Antibody variants against RNA polymerase subunit Rpo4

The target is DNA-directed RNA polymerase subunit Rpo4: MENQDVTEKRLTLPQVKNVLEAIGEENLDQFQRRTLDYVKKFSKLDAKVAEELLEKLEKEFDLEEAEAVQVVNCMPETVDELRVFLASGRKIVETAKLEAIIALLDDSRVVK

The starting antibody Fv, numbered sequentially along each chain: VH: EVQLVESGGGLVKPGGSLRLSCAASGFTFSHYEMHWVRQTPEKRLEWVATIKPVGDKTYFPDSVKGRFTISRDNAKNSLYLQMNSLRAEDTAVYYCAREFGPPSSNPLTSRGVWGQGTTVTVSS VL: DIVMTQTPLSLSVTPGQPASISCKSSQRLQSSRGNNRLNWYLQKPGQSPQLLIYYASRRASGVPDRFSGSGSGTDFTLKISRVEAEDVGVYYCMQDLEYPYTFGGGTKVEIK

Predicted complex (target, then binder):
């Protein structure tokens, strides 16, 4: 059984949570259950916010789907953290572009 | 308060050039995609140009491609539209617009902002 | 280019009554992530356009809840549950799925 957070459709952590909850906890296998436990602990965003961020990252910042999912899953707080996620998918990413992405993520964070 | 103020409109003869400016304030200008949208005398809205936050990519419809250039100076919080080889059909009110942001707890960073517009008239 | 067709061209409404505006696109407006890239704007007399609805159904910040958007694919509707005097103006739909971005022709809403 494939891990849905990294496989064919590249789901974000909030999206993985929704998918696994829709199956029903009594219907999950052991791997899926561990995955659900993980995403409940580490999901940082509401699923609707995450989907809007994915759209903007791909459309406005030209990130590939895999890159956008990694960024939304981790929600990096600094340019240096963000750069780590994008170095393998892009040859050169200007600091100004990274700053703009961080600003987008900051605008979406829940402060609580 | 988020504000966009266009300037540089005026009367120009066909074939002429004009440079529009848009001054931004109340937000971190360099973090947003920006647009020019025009409204014809017939009240139709037409998208004219887009520039990415860094200025690394620009987009235009075929009607203005090759004649118009969009640019930004992030240090001056300014957006520009250079219009060359102007035609009568370019007559419009030109609006500067900020791309909308995601849902957030801060309404000042929320959805799209348009300026008040600047009028360009191209006639003999 | 995606053609956006609005109906009706104009609408005369008694204050407090509902209004409904249709927007049809020549292509599906659904992004690869499943979001409908359809926006609604209102231009009040003497003002610049202001965003009302994005993603077909989400209200922009500060927009009263009497405005609602619906639809998917190629057929979209803006509804005003009870029209007020301040709702007078021209309403435009707009797609931002693909370049060139295109607007509908507008619907003028007036009070009887």
């Amino acid at each position: 059984m494939e891990n849905q957070d990294v496989t064919e459709k590249r789901l974000t952590l909030p999206q993985v949570k929704n998918v696994l909850e829709a199956i029903g906890e009594e219907n999950l296998d052991q791997f899926q259950r561990r995955t659900l436990d993980y995403v409940k602990k580490f999901s940082k965003l509401d699923a609707k916010v995450a989907e809007e961020l994915l759209e903007k990252l791909e459309k406005e910042f030209d990130l590939e789907e895999a890159e956008a999912v990694q960024v939304v899953n981790c929600m990096p707080e600094t340019v240096d953290e963000l750069r780590v996620f994008l170095a393998s998918g892009r040859k050169i990413v200007e600091t100004a572009k990274l700053e703009a992405i961080i600003a987008l993520l900051d605008d979406s964070r829940v402060v609580k | 308060e988020v504000q966009l103020v266009e300037s540089g409109g005026g009367l120009v003869k066909p074939g002429g050039s004009l440079r529009l400016s848009c001054a931004a304030s109340g937000f971190t200008f360099s973090h947003y995609e920006m647009h020019w949208v025009r409204q014809t005398p017939e009240k139709r809205l037409e998208w004219v140009a887009t520039i990415k936050p860094v200025g690394d990519k620009t987009y235009f419809p075929d009607s203005v491609k090759g004649r118009f250039t969009i640019s930004r100076d992030n240090a001056k919080n300014s957006l520009y539209l250079q219009m060359n080889s102007l035609r009568a059909e370019d007559t419009a009110v030109y609006y500067c617009a900020r791309e909308f942001g995601p849902p957030s707890s801060n309404p000042l960073t929320s959805r799209g902002v348009w300026g008040q517009g600047t009028t360009v008239t191209v006639s003999s | 280019d995606i053609v956006m067709t609005q109906t009706p061209l104009s609408l005369s409404v008694t204050p407090g009554q509902p209004a409904s505006i249709s927007c049809k696109s020549s292509q599906r407006l659904q992004s690869s992530r499943g979001n409908n890239r359809l926006n609604w704007y209102l231009q009040k007399p003497g003002q610049s356009p202001q965003l009302l609805i994005y993603y077909a159904s989400r209200r922009a910040s500060g927009v009263p809840d009497r405005f609602s958007g619906s639809g998917s694919g190629t057929d979209f509707t803006l509804k005003i549950s009870r029209v007020e005097a301040e709702d007078v103006g021209v309403y435009y739909c707009m797609q931002d799925l693909e370049y060139p971005y295109t607007f509908g022709g507008g619907t003028k809403v007036e009070i009887k």

All structures and binding effects here are computed predictions, not measurements.

1. The first trial combines heavy G101E with light R33N. Heavy Gly101 only grazes target Lys56, while light Arg33 lies against target Leu54 and Glu55 and forms salt bridges with Glu51, Glu58 and Glu65. The pair appears detrimental to predicted binding, so the starting design remains the parent. The variant cannot be placed reliably on the target. Losing a positive charge among glutamates is a plausible cause, though the heavy change may contribute.

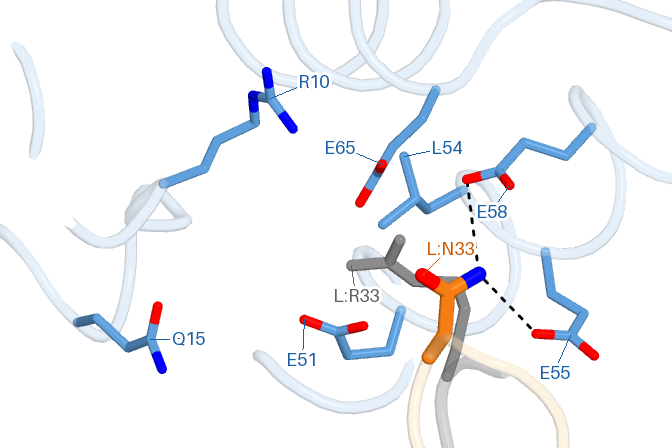
Light R33N, with the old side chain in gray, the new one in orange and target residues, including Glu51, Glu58 and Glu65, in blue. Throughout, dashed lines are the polar contacts of just the one model drawn; the text counts only contacts that most of the models share.

2. Heavy H31Y and K52T come next. Heavy His31 rests on target Ala100 and Ala103, and heavy Lys52 touches target Glu60 and hydrogen bonds to the Lys59 backbone. In this variant, predicted recognition of the target is poorer, and both changes are dropped. With no dependable model of the complex, contacts cannot tell us which is responsible.

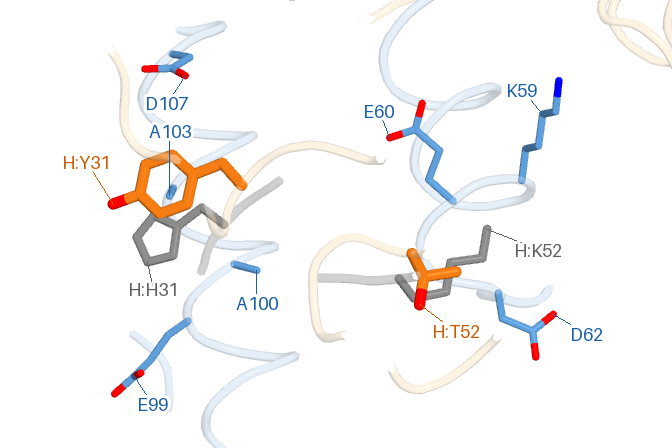
Heavy H31Y and K52T with target Lys59, Glu60, Ala100 and Ala103.

3. Heavy D56E and P103I replace an aspartate that brushes target Lys97 and a proline that sits against target Glu52. Following these changes, the target is expected to be bound about as well as by the parent, which stays. Heavy Glu56 still hardly reaches Lys97, heavy Ile103 leans on target Lys56, and light Tyr54 stops packing against target Glu52. The gains and losses may roughly cancel.

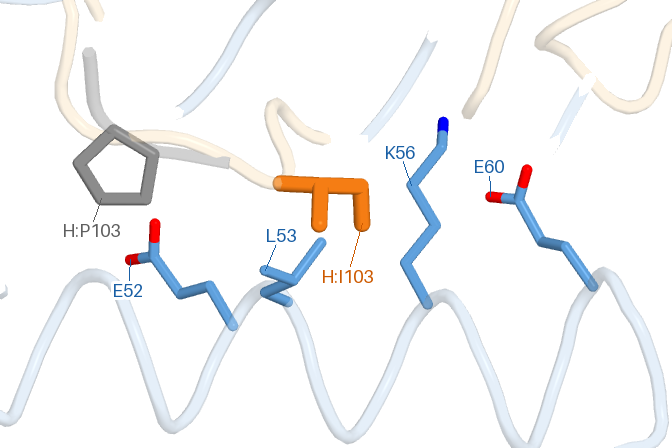
Heavy P103I near target Glu52 and Lys56, with the old binder laid onto the new pose.

4. Light R37K alters an arginine that pairs with target Glu55 and touches Lys59. The mutant is predicted to bind much as the parent does, and is not kept. The lysine preserves the salt bridge but sits near the like charge of target Lys59, and light Tyr55 loses its packing with target Glu55. Either positive side chain seems to serve here.

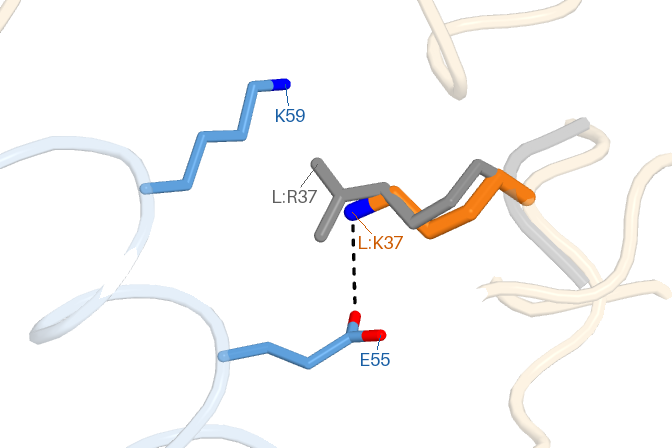
Light R37K with target Glu55 and Lys59.

5. Heavy K57V is paired with light R33D. Heavy Lys57 forms a salt bridge with target Asp62, and light Arg33 reaches target Glu51, Glu58 and Glu65. Applied to this binder, the changes are predicted to be strongly detrimental to binding, and the parent stands. No trustworthy pose emerges. An aspartate among those glutamates would probably be repelled and valine cannot pair with Asp62, but the effects cannot be separated.

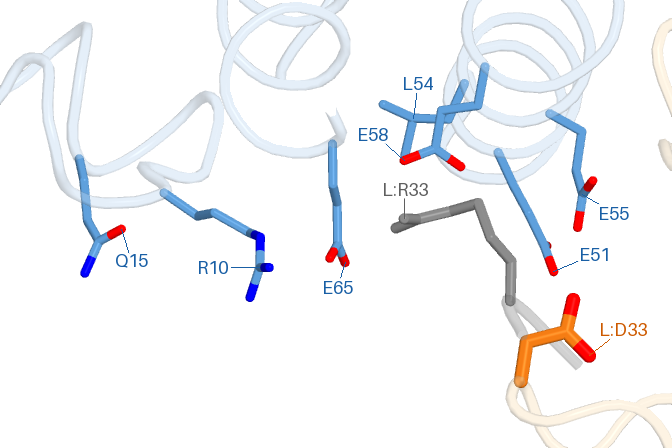
Light R33D with target Glu51, Glu55, Glu58 and Glu65.

6. Heavy R111K changes a CDR-H3 residue that has no consistent contact with the target. With this change, computed binding comes out about equal to that of the parent, which is retained. The lysine makes no lasting contact either, as might be expected of a swap that preserves the charge.

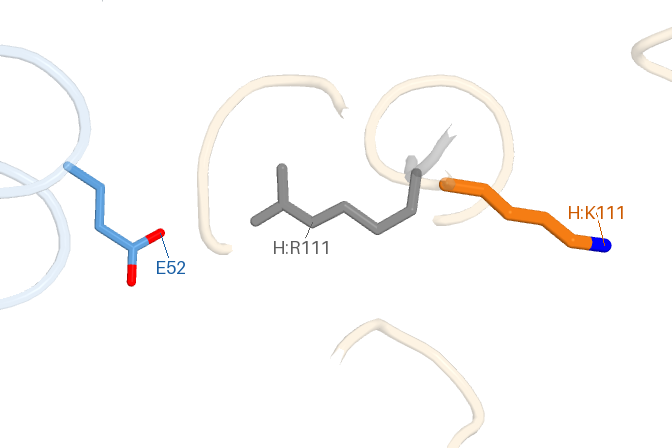
Heavy R111K with target Glu52.

7. Light N35E and Y55F both face an acidic stretch of helix. Light Asn35 touches target Glu51 and hydrogen bonds to Glu55, while light Tyr55 lies against target Glu52 and Glu55. The pair appears highly detrimental to predicted binding and is discarded. There is no reliable structure to inspect. Replacing a hydrogen bond donor with a negative charge beside glutamates is the likelier problem, although the lost tyrosine hydroxyl could also matter.

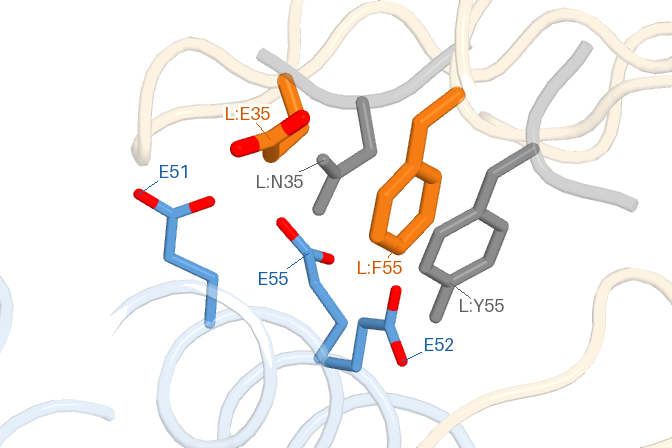
Light N35E and Y55F with target Glu51, Glu52 and Glu55.

8. Light S32T adds a methyl group to a CDR-L1 serine that only skims target Glu58. In this variant, modelled recognition of the target is intact, and the parent is unchanged. The threonine has no stable contact, suggesting that this position contributes little.

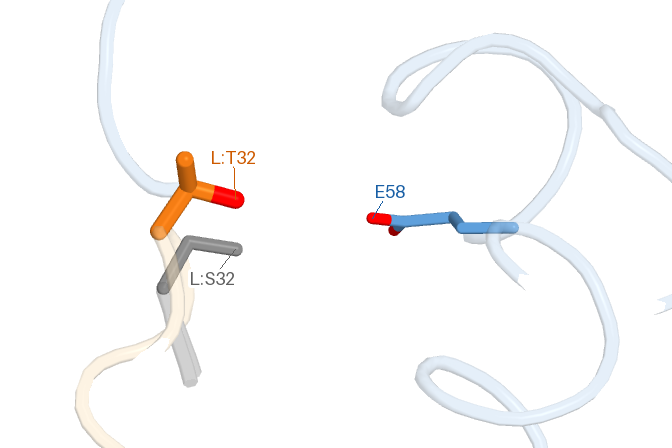
Light S32T with target Glu58.

9. Heavy E33S and K52R both sit against target Glu60. Heavy Glu33 brings a like charge close to it, and heavy Lys52 also bonds to the target's Lys59 backbone. Following these changes, the target is expected to be bound better than by the parent, and this variant becomes the new parent. Heavy Ser33 hydrogen bonds to Glu60, while heavy Arg52 bonds to the backbone of target Lys59 and Glu60 and pairs with Asp62. Turning repulsion into a hydrogen bond plausibly helps, but neither change is tested alone.

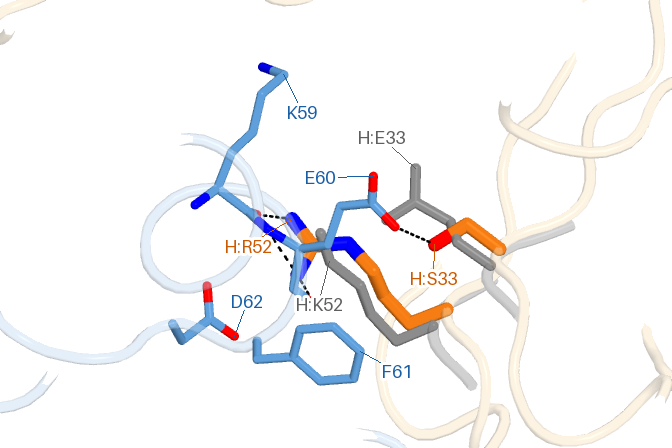
Heavy E33S and K52R with target Lys59, Glu60, Phe61 and Asp62.

10. Heavy F100R replaces a CDR-H3 phenylalanine whose backbone hydrogen bonds to target Lys56. The mutant is predicted to bind more avidly than the parent and is carried forward. Heavy Arg100 keeps that bond and adds a salt bridge to target Glu52, probably putting an idle side chain position to use. Bonds also appear between heavy Asp56 and target Lys97, heavy Ser104 and the target's Asp107 backbone, and light Asn35 and target Glu51, though light Arg58 loses one to the target's Lys48 backbone.

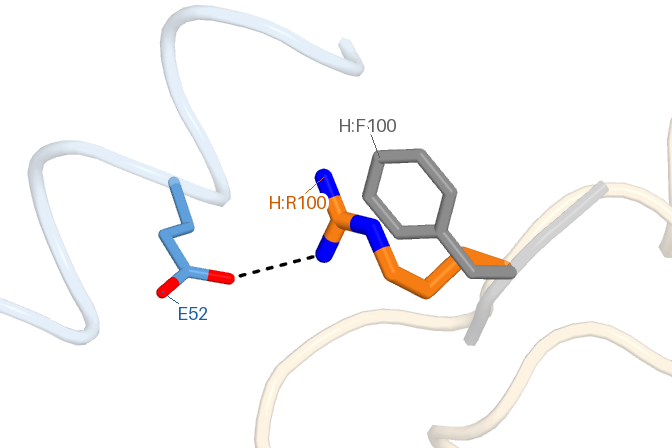
Heavy F100R near target Glu52, with the old binder laid onto the new pose.

11. Heavy R100G and G101W change the arginine paired with target Glu52 and the glycine that grazes target Lys56. Applied to this binder, they are predicted to be detrimental to binding, so neither is kept. Heavy Trp101 packs against target Lys56 and Leu104, and heavy Gly100 retains the backbone bond. However, the Glu52 salt bridge is gone and heavy Pro102 no longer rests on Lys56. The added bulk apparently fails to make up for these losses.

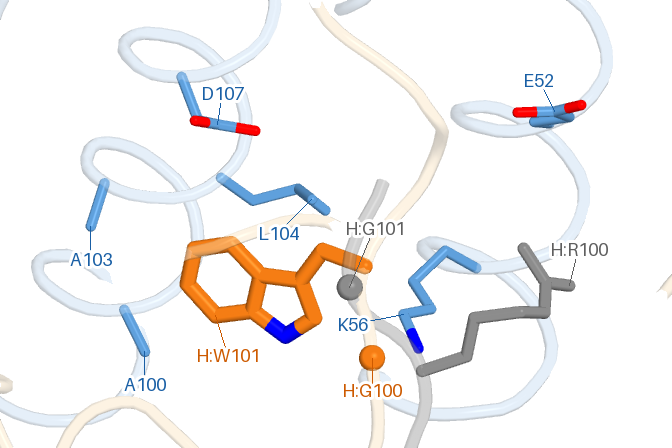
Heavy R100G and G101W with target Glu52, Lys56 and Leu104.

12. Heavy R52K and V54A both lie in CDR-H2, where Arg52 engages target Lys59, Glu60 and Asp62, and Val54 nestles against target Ala96 and Lys97. With these changes, computed binding comes out weaker than for the parent, which stays. Heavy Lys52 lacks the bonds to Asp62 and the Glu60 backbone, and heavy Ala54 makes no persistent contact. The lost valine packing may matter, but the trial does not isolate it.

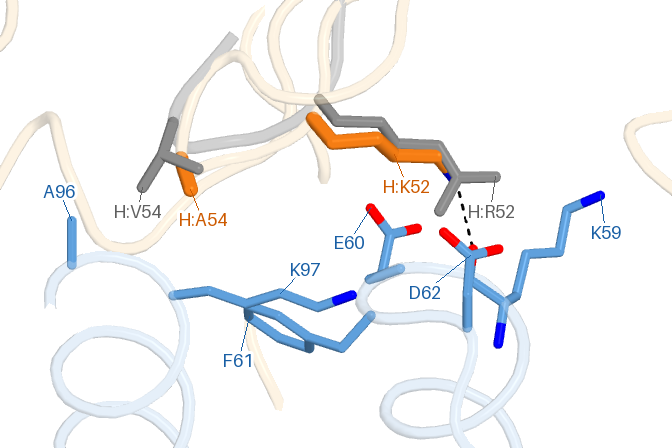
Heavy R52K and V54A with target Glu60, Asp62, Ala96 and Lys97.

13. Heavy R52L changes the same arginine, and light Y101A removes a ring that lies against target Lys59 and hydrogen bonds to it. The pair appears inconsequential for predicted binding and is not adopted. Heavy Leu52 keeps only the packing with target Glu60, and light Ala101 loses contact, while light Tyr99 now touches Lys59. That neighbor may compensate, and the arginine's polar bonds seem dispensable.

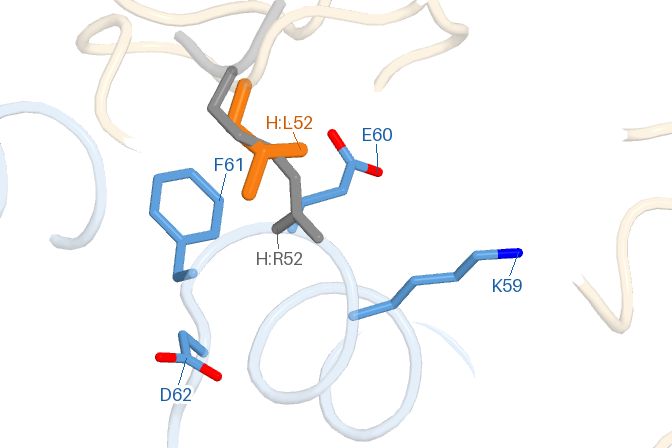
Heavy R52L with target Lys59, Glu60, Phe61 and Asp62.

14. Heavy R52H and T109L replace the arginine spanning target Lys59, Glu60 and Asp62 and a threonine resting on target Asp107. In this variant, predicted recognition of the target is better, and both changes are kept. Heavy His52 packs against Glu60 and bonds to its backbone, without the Asp62 salt bridge, while heavy Leu109 still touches Asp107. A closer fit at either site is possible, but the contacts do not explain the gain.

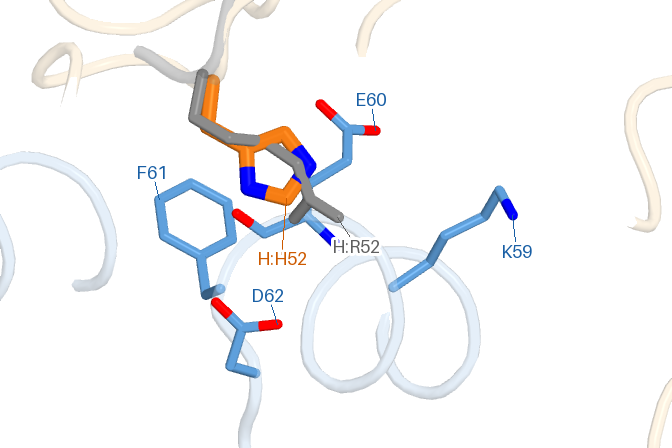
Heavy R52H with target Lys59, Glu60, Phe61 and Asp62.

The best design overall comes from trial 14 and carries heavy E33S, K52H, F100R and T109L. It is predicted to bind far better than the start, with moderate confidence in the modelled interface.

Its sequence is: VH: EVQLVESGGGLVKPGGSLRLSCAASGFTFSHYSMHWVRQTPEKRLEWVATIHPVGDKTYFPDSVKGRFTISRDNAKNSLYLQMNSLRAEDTAVYYCARERGPPSSNPLLSRGVWGQGTTVTVSS VL: DIVMTQTPLSLSVTPGQPASISCKSSQRLQSSRGNNRLNWYLQKPGQSPQLLIYYASRRASGVPDRFSGSGSGTDFTLKISRVEAEDVGVYYCMQDLEYPYTFGGGTKVEIK

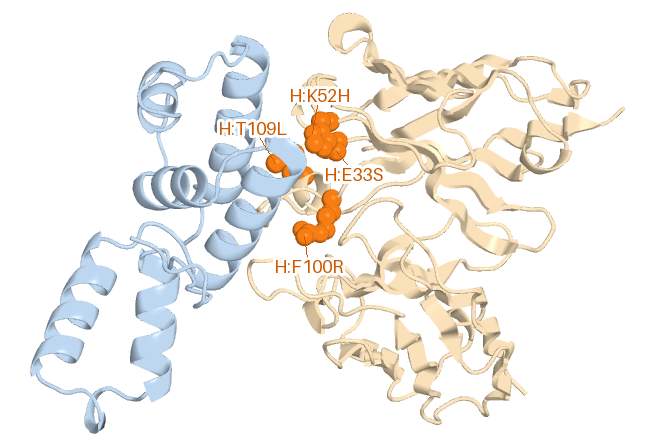
The final complex, with the target in pale blue, the binder in pale orange and side chains that differ from the start as orange spheres.

For Rpo4, the predictions favor positive charges and hydrogen bond donors facing its glutamates. Light Arg33 meets target Glu51, Glu58 and Glu65, and heavy Arg100 and light Arg58 meet Glu52. Target Glu55 takes light Asn35 and either arginine or lysine at light 37. Of these, only heavy Arg100 shows a gain as a lone change.

Beside target Glu60, the favored combination is a small, neutral donor at heavy 33 and a side chain that packs well at heavy 52, where positive charge seems optional. Heavy Val54, Pro102 and Leu109 supply nonpolar packing, and heavy Lys57 pairs with target Asp62. Light 32 and heavy 111 tolerate conservative swaps.

The predictions argue against acidic residues at light 33 or 35, removing the arginine at light 33 or heavy 100, and shrinking heavy Val54, although each of these warnings rests on paired changes.